# A helical minibinder on the Terapinvirus capsid decoration protein

The surface that this binder covers on the Terapinvirus capsid decoration protein is a patch of strands edged by loops, where hydrophobic side chains lie among histidines and charged groups. The 64-residue minibinder meets it with its second and third helices.

Target sequence: MANYDKYNSKVGGFRAPLAADWSTDDLKEVIGVGLNASGQIVKGGGSTGLVGILVLTKALKAGDIVDPMVRGHVTDFGGNPGTIYYADPTTGVVNSTSAAGKYRVGHTVGKDFLVVDFNKTPVAA

Starting binder: SLTPEEQRLFEQGRFTSEARIDIELRQYGEAKAAGATDEEWIRWWMEWDRRIEEKERANRERQQ

Predicted structure:
């Protein structure tokens, strides 16, 4: 089970409602998220591009308030050790493949510990 | 351990994300070679991350 701990003692929480029910297929996954034109959280970049990541362990509903992480860590990640991870700008899917336009999420230390330091500037072309 | 330049950047609260990635990957490799468990590494990393944030916060306050 992937867990996360938002590290933001100097940054006020970013709180916004989910635009839609969170899919059970996405539970325990690290997903890049953005805002739609109504200011609601969507998977992928929405109208804003990615603004952080979510790791939800419960099937929250549309309208539920969430707080995307930009700095912190995720335990029980289950990735490749010592590997940089990126989020797709459109889908929010996170994997280790670098490509122009993706957002760097952070890096693993060991397979189960992802350090999150989300870079809001996409990888250059 | 940190190089002299890395130590200076750490003390100044001026780590780039790239420097931090390089340091943490190197330190993880060293810890595993010395026989550390993942749990031991995570405990070390949490203290390391706290120290980095303290230095970064102090740097931001100096620049006001």
């Amino acid at each position: 089970m992937a867990n996360y701990d938002k590290y933001n003692s100097k940054v006020g929480g970013f709180r916004a409602p989910l635009a839609a029910d969170w899919s059970t297929d996405d539970l325990k996954e690290v997903i890049g998220v953005g805002l739609n034109a109504s200011g609601q959280i969507v998977k992928g970049g929405g109208s804003t591009g990615l603004v952080g990541i979510l790791v939800l362990t419960k099937a929250l509903k549309a309208g539920d308030i969430v707080d995307p992480m930009v700095r912190g860590h995720v335990t029980d990640f289950g990735g490749n050790p010592g590997t940089i991870y990126y989020a797709d700008p459109t889908t929010g899917v996170v994997n280790s493949t670098s490509a122009a336009g993706k957002y760097r999420v952070g890096h693993t230390v060991g397979k189960d510990f992802l350090v999150v330091d989300f870079n809001k500037t996409p990888v250059a072309a | 351990s940190l190089t002299p330049e890395e130590q200076r950047l750490f003390e100044q609260g001026r780590f780039t994300s790239e420097a931090r990635i390089d340091i943490e990957l190197r330190q993880y490799g060293e810890a595993k070679a010395a026989g550390a468990t993942d749990e031991e590494w995570i405990r070390w990393w949490m203290e390391w991350d706290r120290r980095i944030e303290e230095k970064e916060r102090a740097n931001r306050e100096r620049q006001q």

Structures and binding changes alike come from a model's assessment of each variant, and none is measured. Each mutant is made from, and compared with, the best design so far, called the reference. Residues belong to the binder unless marked as the target's.

## W41F

W41, on helix 3, rests against target V109. With phenylalanine here, the interface is predicted to strengthen. F41 keeps that contact while the binder shifts, bringing E24 against target H107 and L25 against target I84 and H107. The smaller ring may let helix 2 settle more closely. W41F is carried forward.

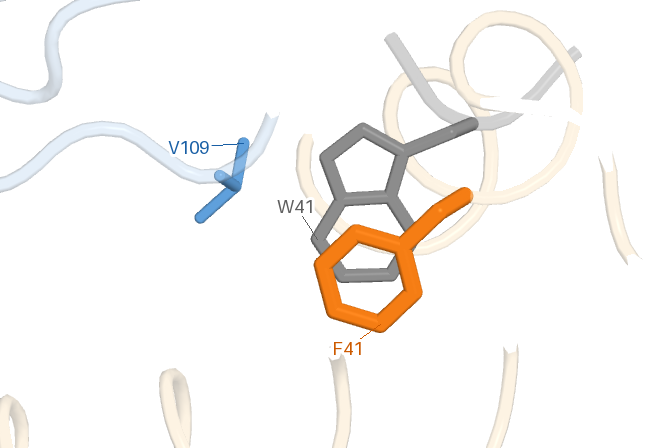
W41F beside target V109, with the old side chain gray, the new one orange and target residues blue. The close-ups each come from a single predicted structure, whose polar contacts are dashed; the text counts only contacts that most of the models share.

## I42L

I42, also on helix 3, touches target F113. Leucine appears to compromise modelled binding, and the reference stands. L42 reaches the same ring, so the contacts do not explain the loss.

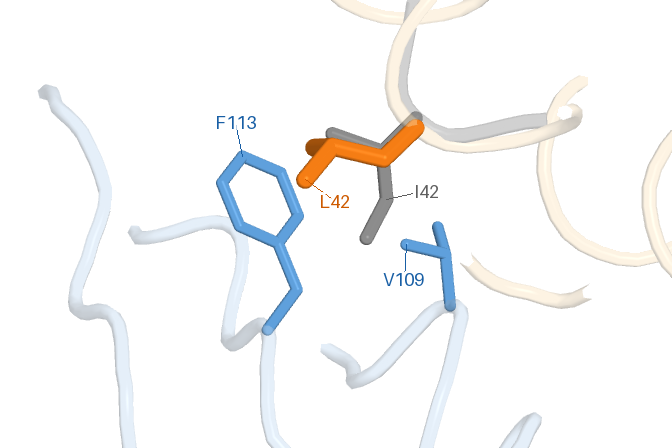
I42L with target V109 and F113.

## L25A

L25, on helix 2, lies across target G82, I84 and H107. The alanine mutant is expected to bind far more weakly and is set aside. It cannot be placed reliably on the target, perhaps because a methyl group leaves much of this patch uncovered.

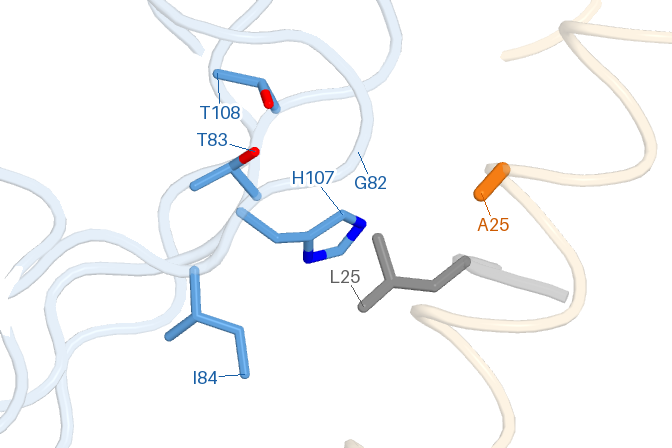
L25A near target G82, I84 and H107.

## E18M and E53Y

E18, on helix 2, grazes target R104 and N119, while E53, on helix 3, forms a salt bridge with target K10. Under these mutations the predicted interface weakens, and neither is kept. M18 skims target I84, Y53 leans on target R71, and L25 and Y28 lose contact with target H107 and G82, respectively. Both the lost charge pair and the looser packing could contribute.

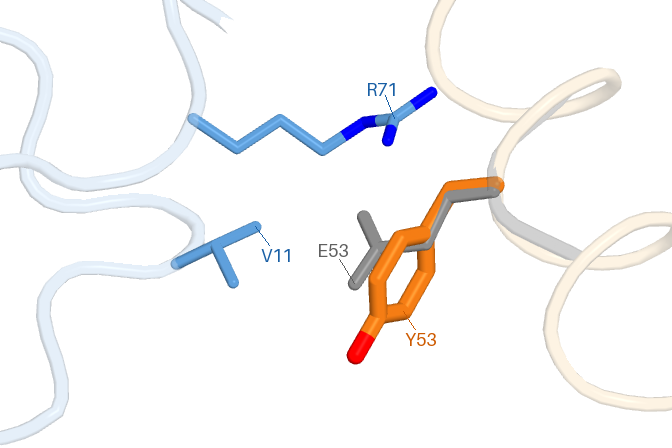
E53Y with target V11 and R71, the old binder overlaid on the new pose.

## D38Y and E56Y

On helix 3, D38 brushes target V109, G110 and K111, and E56 pairs with target R71. Two tyrosines appear to compromise computed binding severely, so the reference stands. No dependable pose emerges. Crowding at position 38 or loss of the salt bridge might be responsible.

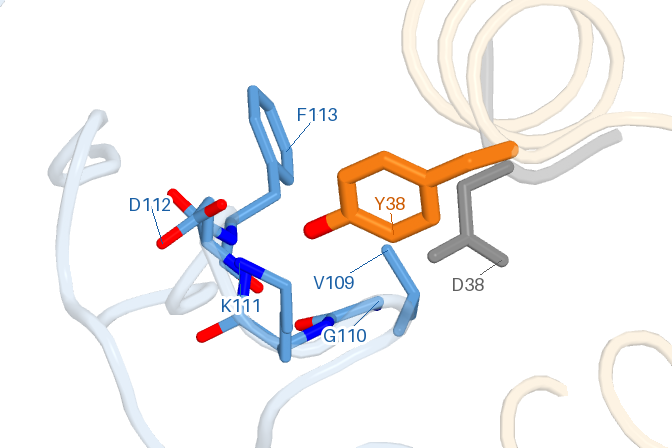
D38Y near target V109, G110 and K111, the mutant overlaid on the earlier design's pose.

## I21S

I21, on helix 2, nestles against target I84, R104 and H107. The serine mutant is predicted to bind better than the reference. S21 hydrogen-bonds to target R104 and H107, and E18 gains contact with that arginine, although Y28 leaves target G110. A small hydroxyl group plausibly suits these polar neighbours better than a hydrocarbon does. I21S is carried forward.

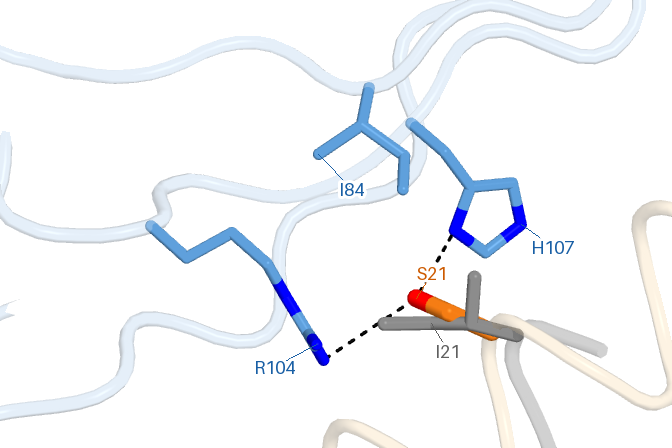
I21S among target I84, R104 and H107.

## L25S and I42M

L25 covers target G82, I84 and H107, and I42 meets target F113. With both replaced, the modelled interface becomes much weaker, and the pair is dropped. The binder's placement is uncertain. Serine probably shares alanine's lack of bulk at position 25, though I42M may add to the damage.

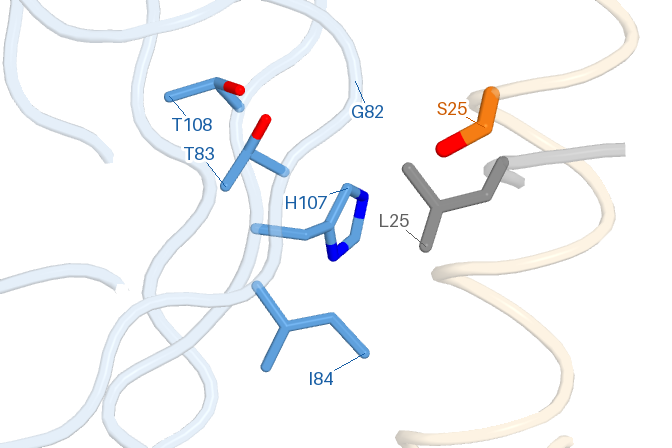
L25S near target G82, I84 and H107.

## E24S and M46R

E24, on helix 2, touches and hydrogen-bonds to target H107, while M46, on helix 3, rests on target H73. Together the mutations appear to boost predicted binding, and both enter the reference.

S24 keeps the hydrogen bond. R46 hydrogen-bonds to target H73 and lies against both it and target F113, as arginine's long stem and polar tip allow. S17 gains a hydrogen bond to the backbone of target D117, and R20 a salt bridge to its side chain. These gains may outweigh the lost links from S21 to target R104 and from D49 to target K10, but neither mutation can be credited alone.

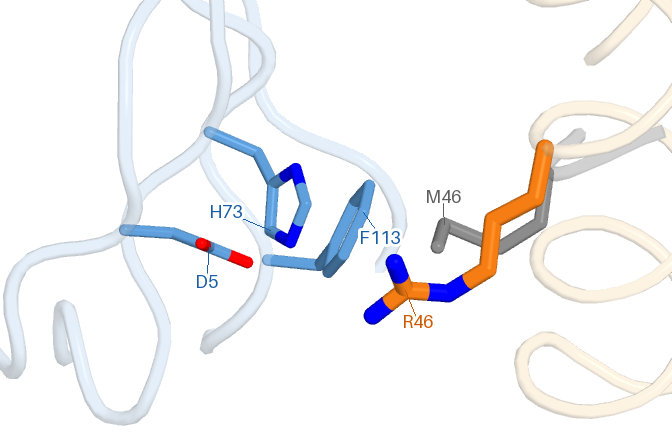
M46R with target D5, H73 and F113.

## L25K and D38N

L25 still spans target G82, I84 and H107, and D38 now contacts target G110. Computed binding for this mutant falls far below that of the reference, which stands. No trustworthy pose is found. Burying lysine's charge in leucine's place is a likely cost, although D38N is not tested separately.

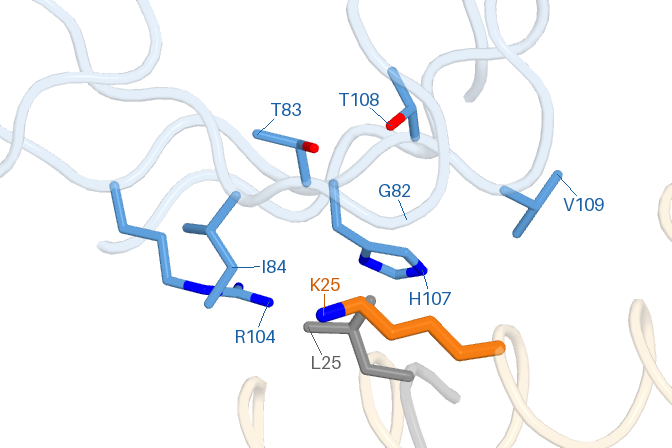
L25K near target G82, I84, R104 and H107.

## R20L and E53I

R20, on helix 2, pairs with target D117 despite the nearby positive charge of target R71. E53 only skirts target N8, S9 and K10. Under these mutations the interface is expected to weaken, and neither is retained. In a shifted pose, L20 touches target D117 and I53 meets target R71, while several hydrogen bonds rearrange. Leucine's inability to form the salt bridge may account for part of the loss.

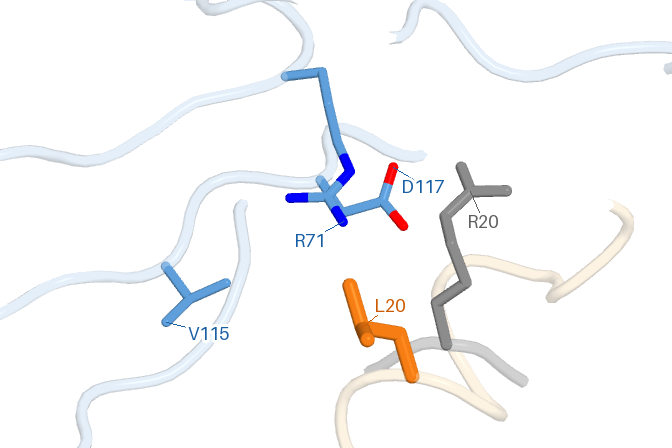
R20L with target R71, V115 and D117.

## D49N and E56W

D49 and E56, on helix 3, both form salt bridges with target R71. Replacing them appears to cut modelled binding sharply, leaving the reference unchanged. N49 has no lasting partner, W56 lies against the arginine, and S17 loses its hydrogen bonds to target D117. E53 takes up a salt bridge with target R71, but apparently cannot compensate.

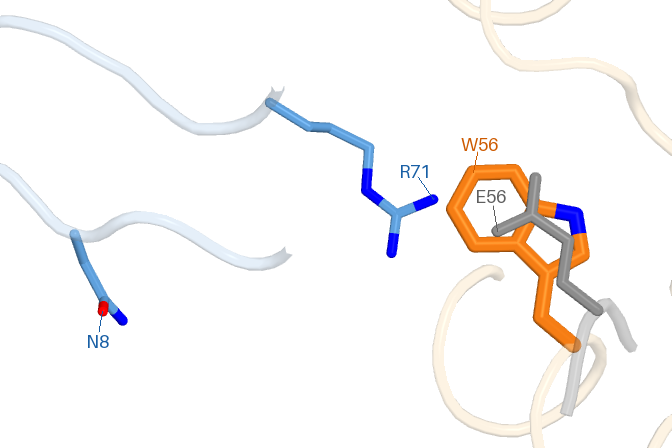
E56W with target N8 and R71.

## R20V and R60V

R20 holds its salt bridge to target D117, whereas R60, on helix 3, scarcely reaches target K10. The double valine mutant is predicted to bind much less well and is discarded. V60 makes no steady contact. V20 and S21 hydrogen-bond to target D117 through their backbones, but the R20 salt bridge disappears, as does one between E18 and target R104. The new bonds seem a poor exchange for these charge pairs.

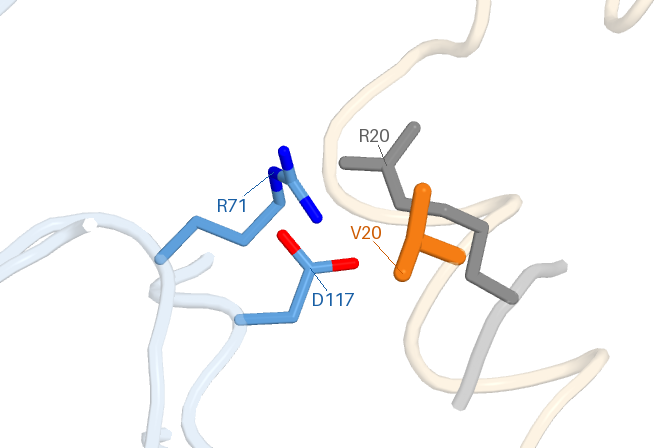
R20V with target R71 and D117.

## S17N and L25M

S17, on helix 2, hydrogen-bonds to the backbone and side chain of target D117, and L25 covers target G82, I84 and H107. With both mutations the computed interface grows weaker, so the reference stands. N17 touches target D117 but bonds instead to the backbone of target F118. M25 retains target I84 and H107 but misses the glycine. Either change in fit could matter.

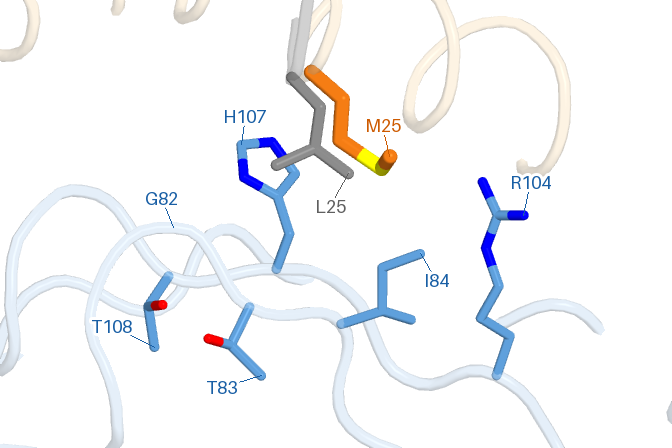
L25M near target G82, I84 and H107.

## F15L and S24E

F15 sits in a loop with no steady target contact, and S24 hydrogen-bonds to target H107. Leucine at 15, with glutamate restored at 24, appears to improve predicted binding, and both are carried forward. E24 keeps the hydrogen bond and adds packing against the histidine, while R46 loses its hydrogen bond to target H73. L15 also lacks a steady partner. Glutamate's longer side chain may help, but an indirect effect of F15L cannot be excluded.

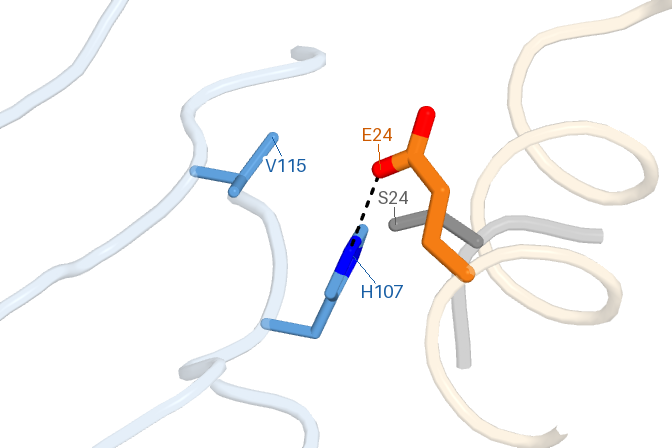
S24E with target H107 and V115.

## F41N and E53D

F41 rests on target V109, and E53 only grazes target K10. This mutant is expected to bind about as well as the reference, which is retained. N41 nearly loses touch with the valine, while D53 settles against the lysine. The changes may offset each other, or the ring at 41 may be dispensable.

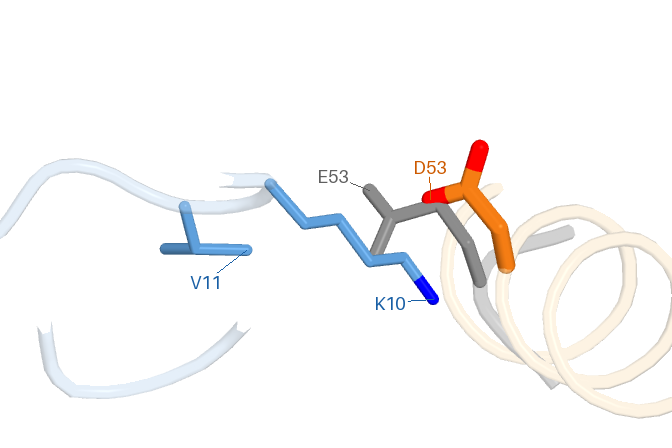
E53D with target K10 and V11.

## R20I and F41Y

R20 pairs with target D117, and F41 contacts target V109. Under these mutations the predicted interface becomes far weaker, and neither is kept. Y41 preserves its contact, but I20 hardly reaches target R71 or D117, and S17 and S21 lose their hydrogen bonds to target D117 and H107, respectively. The loss fits the other replacements of R20, though tyrosine's hydroxyl could also contribute.

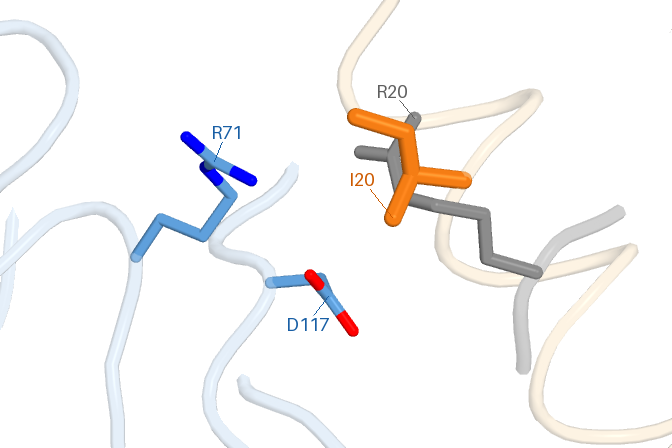
R20I with target R71 and D117.

## What the target asks of a binder

The best design overall comes from the F15L and S24E mutant. It differs from the start by F15L, I21S, W41F and M46R, has a confidently modelled interface, and is predicted to bind far better.

Final binder: SLTPEEQRLFEQGRLTSEARSDIELRQYGEAKAAGATDEEFIRWWREWDRRIEEKERANRERQQ

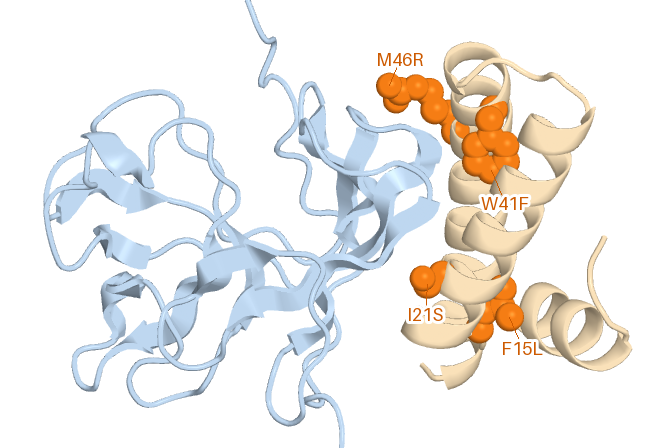
The final complex, with the target pale blue, the binder pale orange and side chains that differ from the start as orange spheres.

On helix 2, the predictions favor a polar row beside a hydrophobic anchor. S17 and R20 engage target D117, a small serine at 21 and glutamate at 24 hydrogen-bond to target H107, and leucine at 25 covers target G82, I84 and H107. Y28, never varied, extends the packing to target P81 and V109.

On helix 3, they favor phenylalanine over tryptophan at 41, though a ring may not be essential, and isoleucine over leucine at 42. I42, W45 and R46 gather around target F113, while the acids D49 and E56 pair with target K10 and R71, respectively.

The predictions disfavor small or charged side chains at 25, hydrophobic replacements for R20, and bulky aromatics in place of E56. Of these, only alanine at 25 is tested alone, so the other cautions are inferences from paired mutations.